# Reading a nanobody interface, mutant by mutant

How can a binder cover exposed hydrocarbon while satisfying the charges beside it? That is the problem on this largely helical face of a RelE/ParE family toxin from a type II toxin-antitoxin system of an unclassified Bifidobacterium. The binding changes and structures described here are computational predictions, not observations.

Target: MKAKNRSGSYKVEILPSALRDVEQIVTYIAKSLENRSAALRYADNFYTTFEDLAQLPYSRPLYGAPGTLIHEYRRESVGNYEIFYWIEEAPRQVTVARVIYARRDISKQLK

Starting nanobody: QVQLQESGGGLVQAGGSLRLSCAASGNISSNFRMGWYRQAPGKEREFVAAILIFGFTDYADSVKGRFTISRDNAKNTVYLQMNSLKPEDTAVYYCASGARRYWGQGTQVTVSS

This is the structural model for those sequences.
């Protein structure tokens, strides 16, 4: 029987891999695209999205076929990037694992 | 639910220096961007400086070379070192985080000529 209290704030854990992803994205926008204001806006948008996931983490679609990945990933979009996370209900925790450019082969980026 | 408290403002002569601090509550790893804004009387609040959790910084053109933003993640605190102050730097300085959802109450900086 699933837990029925799925509202309210979850803890958000951002894995080092996701932090590296965000750093690489922001650095690319700021330096390679020479657009520091967009880099700051993306950082704000990633943060806002992570915070929103803490409120309603089950509202986003599952990614991948059941049993093909170690975790039951869900995905959320920010611009051209997809955030991949999973939920652990007992600790009431959302774990953000990766932030990936949506046109890449995502199956090679998740485990 | 980040609470922010600024300190370090005051009265200083032109050419002088001040260091502002902003202590934040909550989980610093959730704040990818922290920053400083300022508002002079009768003007709109304007961007001064930002720092991301991995150390990337950006500044308004009017303060580049004079102001330095830094952060101490262990203390959950962001700083603004202000050097070579000018009368036009006079304003209330605000700390912001949480994609600018959370703001401090501000600290007054007054630069006399």
């Amino acid at each position: 029987m699933k837990a029925k209290n799925r509202s309210g704030s979850y803890k958000v854990e951002i894995l080092p891999s996701a932090l590296r992803d965000v750093e690489q994205i922001v650095t690319y926008i700021a330096k390679s695209l020479e657009n520091r204001s967009a880099a700051l806006r993306y950082a704000d948008n990633f943060y806002t999205t992570f915070e929103d996931l803490a409120q309603l983490p089950y509202s986003r679609p599952l990614y991948g076929a059941p049993g093909t990945l170690i975790h039951e990933y869900r995905r959320e979009s920010v611009g051209n990037y997809e955030i991949f996370y999973w939920i652990e209900e007992a600790p009431r925790q959302v774990t953000v694992a990766r932030v990936i450019y949506a046109r890449r082969d995502i199956s090679k980026q998740l485990k | 639910q980040v609470q922010l408290q600024e300190s370090g403002g005051g009265l200083v002569q032109a050419g002088g220096s001040l260091r502002l601090s902003c202590a934040a509550s909550g989980n610093i790893s959730s704040n990818f961007r922290m920053g400083w804004y300022r508002q002079a009387p009768g003007k709109e609040r304007e961007f001064v400086a930002a720092i991301l959790i991995f150390g990337f910084t950006d500044y308004a053109d009017s303060v580049k070379g004079r102001f330095t933003i830094s952060r101490d993640n262990a203390k959950n605190t962001v700083y603004l070192q202000m050097n070579s102050l000018k009368p036009e730097d006079t304003a209330v300085y605000y700390c912001a985080s949480g994609a600018r959802r959370y703001w401090g109450q501000g600290t007054q900086v007054t630069v006399s000529s």

Numbering runs sequentially along each chain. Mutations are always in the nanobody, and each mutant is compared with the parent sequence, the best design so far.

## Phenylalanine 32 to leucine, leucine 52 to glycine, aspartate 58 to glycine

Q: Is predicted binding up, down or flat?

A: Sharply down, with no reliable pose. In the parent sequence, CDR1's Phe32 covers target Leu19, Val22, Ala43 and Tyr47. In CDR2, Leu52 meets target Val26, Leu40 and Ala43, while Asp58 pairs with target Arg36. Shrinking all three probably sacrifices both nonpolar burial and charge pairing.

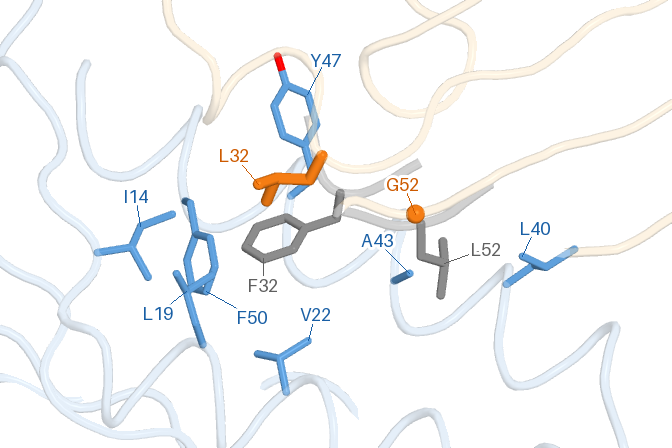
Phenylalanine 32 to leucine and leucine 52 to glycine, overlaid on the parent pose near target Leu40 and Tyr47 (old side chains gray, new orange, target blue). Dashes in these pictures mark polar contacts in a single prediction; only those that persist from model to model count as bonds in the text.

## Leucine 52 to glycine, phenylalanine 56 to leucine, aspartate 58 to glutamine

Q: What would you expect these mutations to do to binding?

A: Probably weaken it greatly; the model finds no convincing complex. Phe56 in CDR2 had touched target Ala30, Arg36 and Leu40. This mutant again removes the Leu52 side chain and Asp58's charge, so leucine at 56 cannot be judged separately.

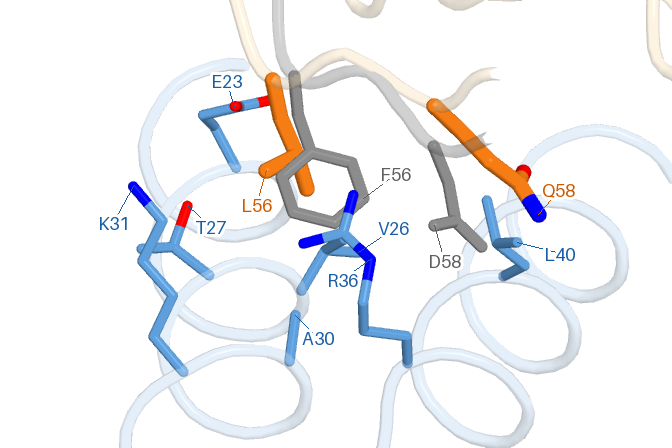
Phenylalanine 56 to leucine and aspartate 58 to glutamine near target Ala30, Arg36 and Leu40.

## Arginine 33 to lysine, alanine 50 to arginine, threonine 57 to arginine

Q: Does this mutant compromise predicted binding?

A: Yes. Lys33 in CDR1 keeps the salt bridge to target Asp44, and Arg57 keeps the backbone hydrogen bond to target Arg36. However, binder positions 33, 50 and 52 all lose target Leu40, suggesting that the new charged side chains cover this nonpolar spot poorly.

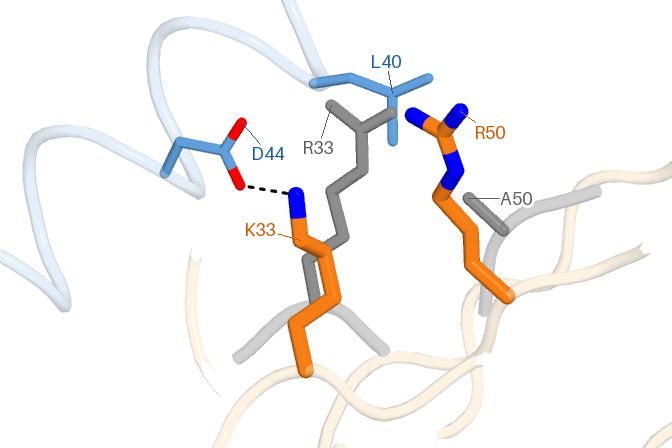
Arginine 33 to lysine and alanine 50 to arginine beside target Leu40 and Asp44.

## Phenylalanine 54 to histidine

Q: A basic question: what does this do to predicted affinity?

A: Reduces it severely, leaving no trustworthy pose. Phe54 in CDR2 lies against target Val22, Glu23 and Val26. A smaller, more polar ring is probably a poor partner for those valines.

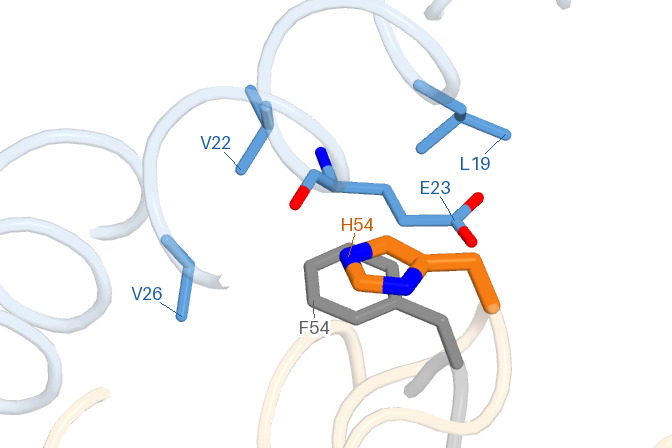
Phenylalanine 54 to histidine near target Val22, Glu23 and Val26.

## Phenylalanine 56 to tyrosine

Q: Up, down or flat for modelled binding?

A: About flat. Tyr56 keeps target Ala30 but leaves Arg36 and Leu40. Binder Thr57 loses its hydrogen bond, and binder Lys64 approaches the like-charged target Arg36. These contacts do not explain the unchanged outcome, and the parent sequence stays.

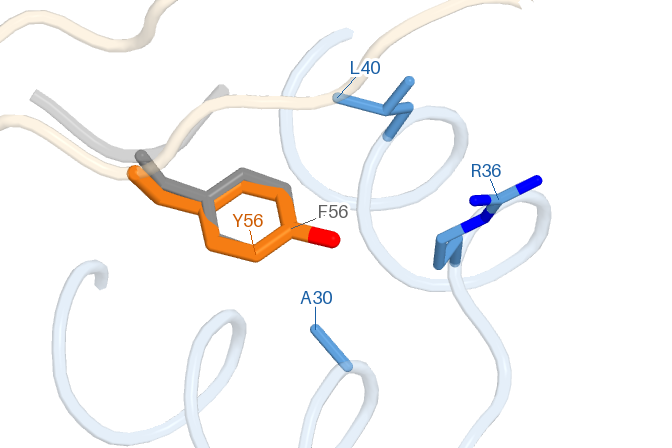
Phenylalanine 56 to tyrosine near target Ala30, Arg36 and Leu40.

## Phenylalanine 54 to isoleucine

Q: How would you expect binding strength to respond, if at all?

A: It probably weakens. Ile54 still touches target Glu23 and Val26 but misses Val22, and binder Arg33 and Ala50 slip off target Leu40. Being nonpolar seems insufficient here without the ring's reach.

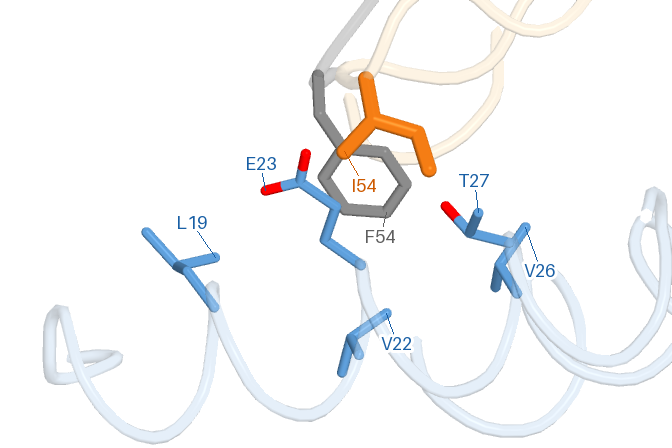
Phenylalanine 54 to isoleucine near target Val22, Glu23 and Val26.

## Asparagine 27 to tyrosine, phenylalanine 32 to methionine, threonine 57 to lysine

Q: Do these mutations compromise predicted binding?

A: Yes, heavily, and no dependable pose emerges. Asn27 in CDR1 only grazed target Val12. Flexible methionine may replace the ring at 32 poorly, and Lys57 could repel target Arg36, but the effects cannot be separated.

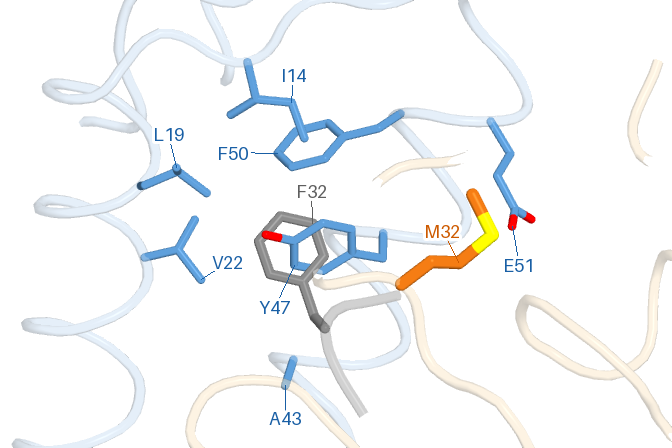
Phenylalanine 32 to methionine near target Leu19, Val22 and Tyr47.

## Phenylalanine 54 to glutamate, alanine 99 to isoleucine, arginine 101 to phenylalanine

Q: What happens to computed affinity?

A: It falls steeply, with the binder's placement uncertain. Glu54 would bring negative charge beside target Glu23. In CDR3, Ile99 adds bulk where alanine met target Asp44 and Tyr47, while Phe101 cannot replace arginine's salt bridges to target Glu51 and Asp52. Any could contribute.

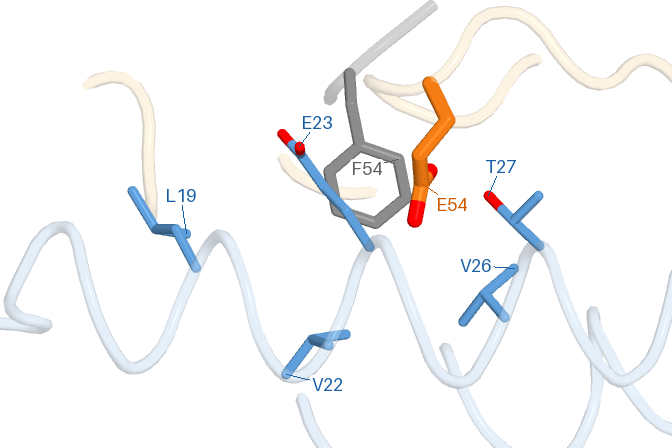
Phenylalanine 54 to glutamate near target Val22, Glu23 and Val26.

## Phenylalanine 56 to isoleucine

Q: Does predicted binding go up, go down or stay flat?

A: Up. Ile56 keeps target Ala30 and trades Arg36 and Leu40 for Val26 and Thr27. The compact, branched side chain seems to fit this helix better than either ring, even though binder Asp58 loses its salt bridge to target Arg36. This mutant becomes the parent sequence.

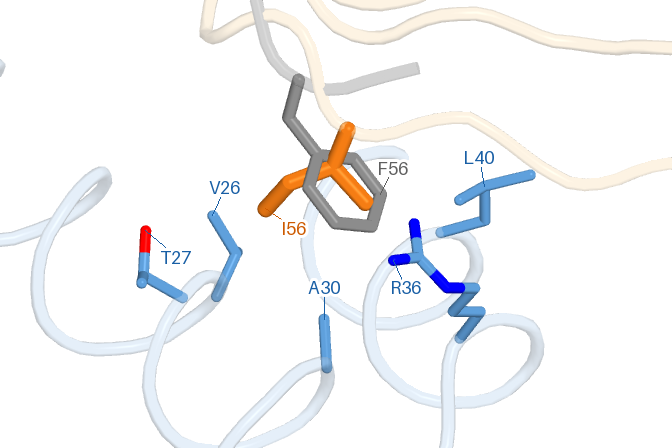
Phenylalanine 56 to isoleucine near target Val26, Thr27 and Ala30.

## Isoleucine 56 to phenylalanine, alanine 99 to leucine, arginine 101 to serine

Q: What effect on binding would you expect?

A: Probably a large loss. The restored Phe56 gives up target Thr27 and regains Leu40, while Leu99 keeps target Tyr47 but loses Asp44. Ser101 makes no lasting contact, forfeiting the bridges to target Glu51 and Asp52. That lost charge pairing plausibly adds to the cost of undoing Ile56.

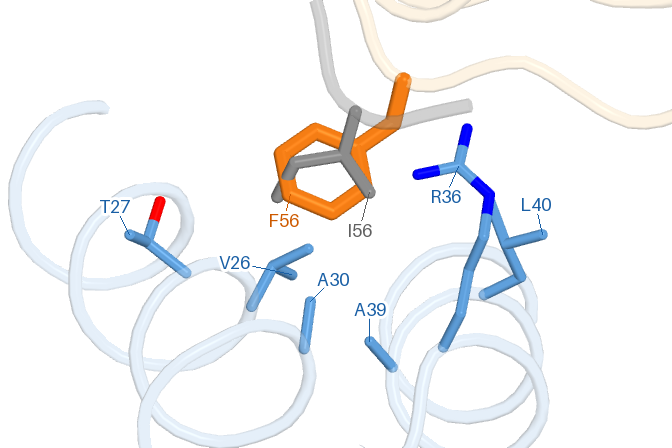
Isoleucine 56 to phenylalanine near target Val26, Ala30 and Leu40.

## Arginine 33 to proline, alanine 99 to leucine, arginine 101 to lysine

Q: Is modelled binding compromised relative to the parent sequence?

A: Yes, badly; no credible pose remains. Proline cannot bridge to target Asp44 and may distort CDR1. Lys101 preserves a positive charge, but neither it nor Leu99 is tested alone.

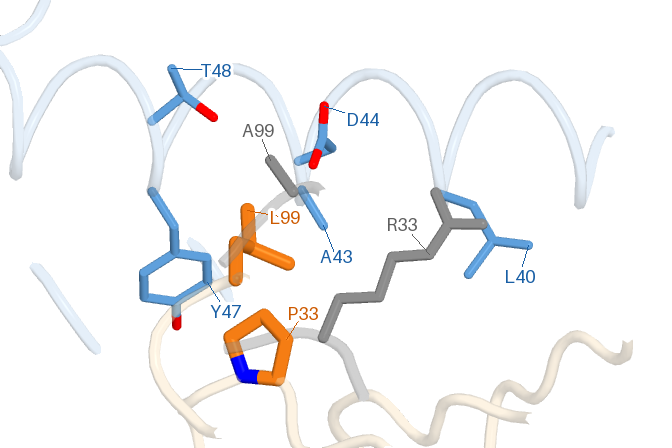
Alanine 99 to leucine and arginine 33 to proline near target Leu40, Asp44 and Tyr47.

## Arginine 33 to tryptophan

Q: Simply put, what does this do to predicted affinity?

A: Reduces it greatly. Arginine lays its hydrocarbon stem against target Leu40 and pairs its charged tip with Asp44. Trp33 merely brushes Leu40 and loses Asp44, so a bulky neutral ring appears to do neither job.

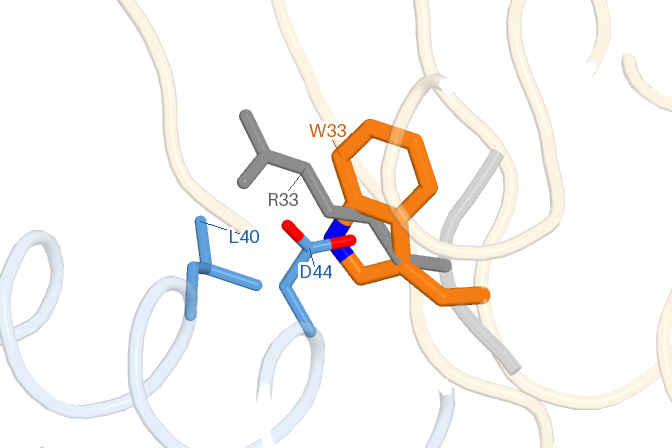
Arginine 33 to tryptophan beside target Leu40 and Asp44.

## Leucine 52 to tyrosine, arginine 100 to proline, arginine 101 to proline

Q: Up, down or flat for computed binding?

A: Down. The pose shifts, and Tyr52 hydrogen bonds to target Asp44 while leaving Val26 and Leu40. Pro100 touches target Ala54, and Pro101 hardly reaches the target. Binder positions 33, 100 and 101 all lose their salt bridges, which the new contacts apparently cannot offset.

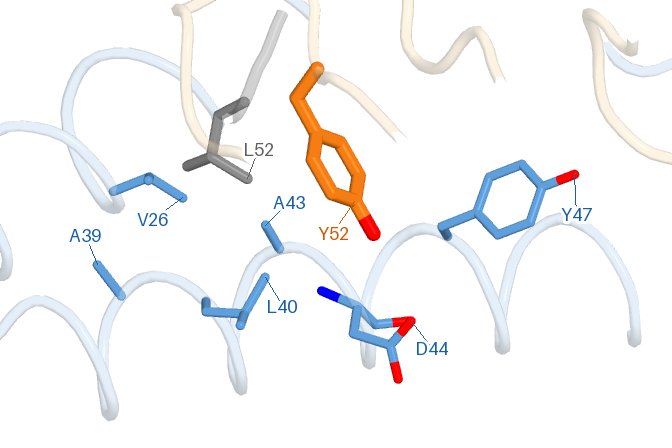
Leucine 52 to tyrosine near target Leu40, Ala43 and Asp44.

## Phenylalanine 54 to tyrosine

Q: What would you expect the added hydroxyl to do to binding?

A: Probably weaken it. Tyr54 gains a hydrogen bond to target Tyr47 but loses Val22 and Val26. Satisfying the hydroxyl may draw the ring away from the valines, consistent with a preference for plain phenylalanine.

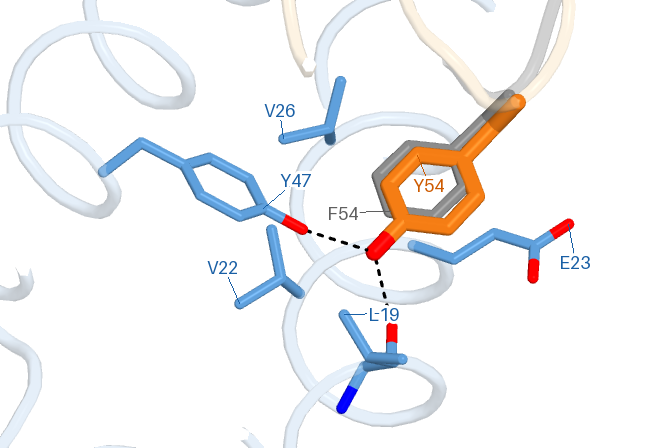
Phenylalanine 54 to tyrosine near target Val22, Val26 and Tyr47.

## Arginine 33 to histidine

Q: Does this mutation compromise predicted binding?

A: Yes, though less than tryptophan does. His33 still touches target Leu40 and Asp44, but the salt bridge becomes a hydrogen bond. Histidine is mostly neutral, so the charge itself seems to matter.

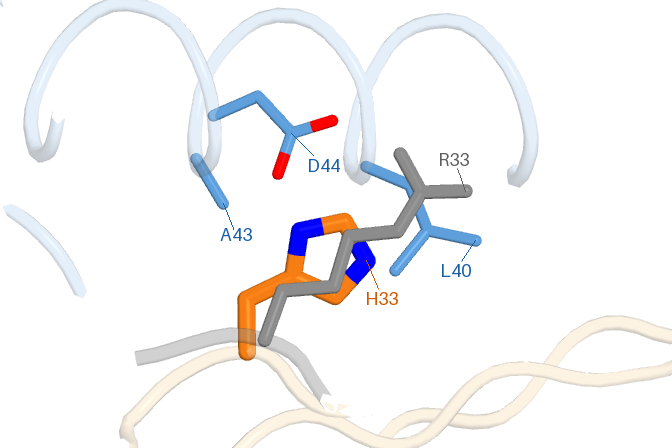
Arginine 33 to histidine beside target Leu40 and Asp44.

## Arginine 33 to tyrosine, arginine 100 to tyrosine, arginine 101 to phenylalanine

Q: What becomes of predicted affinity?

A: It drops sharply, and the model cannot place the binder reliably. These arginines had paired with target Asp44, Glu51 and Asp52. Neutral rings probably leave that acidic stretch without suitable partners.

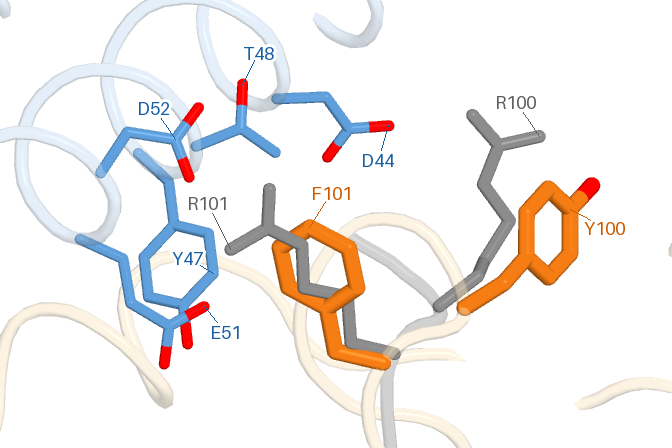
Arginine 101 to phenylalanine and arginine 100 to tyrosine, overlaid on the parent pose near target Asp44, Glu51 and Asp52.

## Alanine 50 to proline, leucine 52 to lysine, threonine 57 to asparagine

Q: Is modelled binding up, down or flat?

A: Far down, with no settled pose. Binder Ala50 and Leu52 both covered target Leu40. Lysine would put charge on that nonpolar surface, and proline may disturb the binder's strand. Asn57's part is unclear, since threonine bonded through its backbone.

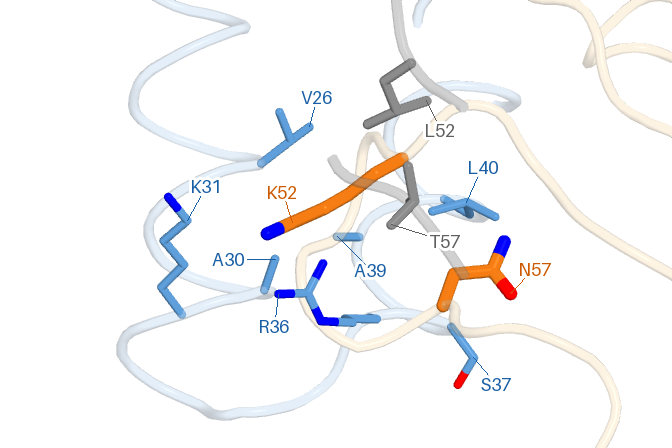
Leucine 52 to lysine and threonine 57 to asparagine, overlaid on the parent pose near target Val26, Arg36 and Leu40.

## Glycine 98 to phenylalanine

Q: What do you expect this to do to binding strength?

A: Probably weaken it greatly. Gly98 in CDR3 only skims target Tyr47, and Phe98 only skims Asp44. Meanwhile, binder Arg101 loses its bridge to target Glu51, and binder Phe54 leaves target Val26. The loop may need glycine's small size or flexibility.

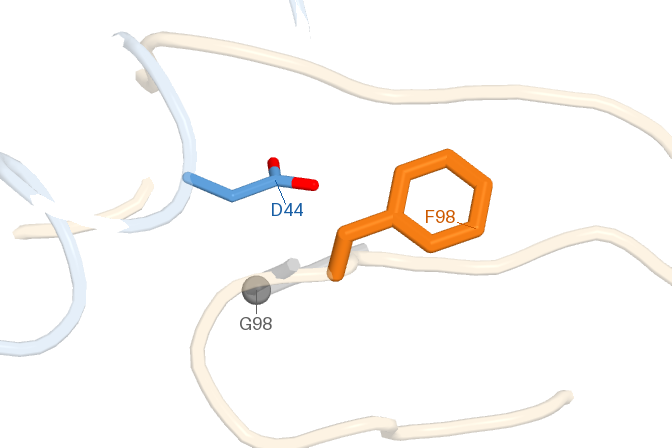
Glycine 98 to phenylalanine near target Asp44, with the old binder overlaid on the new pose.

## Serine 29 to phenylalanine, serine 30 to aspartate, phenylalanine 32 to tyrosine

Q: Do these CDR1 mutations compromise predicted binding?

A: No, they improve it. Phe29 keeps serine's contact with target Tyr47 and also reaches Ile14. As the pose shifts, Tyr32 trades target Leu19 and Val22 for Ala43 and Asp44, keeping Tyr47 and hydrogen bonding to Asp44. Asp30 has no stable partner, where serine grazed Tyr47.

Binder Ala50 loses target Leu40 and binder Leu52 loses target Val26, but the new burial and hydrogen bond plausibly outweigh this. No mutation earns the credit alone, and all three are carried forward.

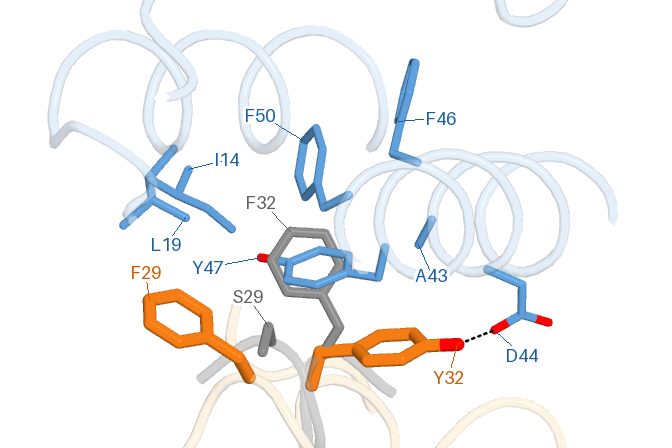
Phenylalanine 32 to tyrosine and serine 29 to phenylalanine near target Ile14, Asp44 and Tyr47.

## What the target wants

The best design combines Phe29, Asp30, Tyr32 and Ile56. It has a confidently modelled interface and is predicted to bind far better than the starting nanobody.

Final nanobody: QVQLQESGGGLVQAGGSLRLSCAASGNIFDNYRMGWYRQAPGKEREFVAAILIFGITDYADSVKGRFTISRDNAKNTVYLQMNSLKPEDTAVYYCASGARRYWGQGTQVTVSS

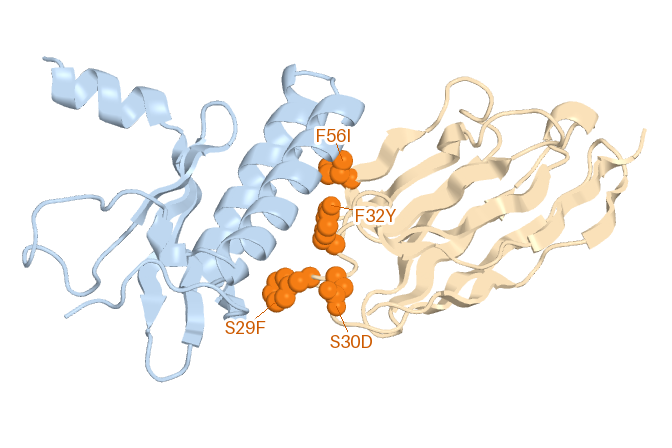
The final complex, with target pale blue, binder pale orange and side chains that differ from the start as orange spheres.

The predictions favor nonpolar side chains matched in shape to the helices: binder Phe54 against target Val22 and Glu23, and binder Ile56 against target Thr27 and Ala30. With evidence only from combined mutations, they also favor binder Leu52 over target Leu40 and Ala43, and aromatic rings at 29 and 32 around target Tyr47.

The acidic stretch appears to want positive partners, most clearly binder Arg33 for target Asp44 and probably binder Arg101 for target Glu51. Binder Thr57 and Asp58 meet target Arg36, although a salt bridge there seems dispensable.

The predictions argue against rings at 33, polar or shorter replacements at 54, and bulk at 98. Mutants that strip or charge position 52, or neutralize the CDR3 arginines, also fare poorly, though always alongside other mutations.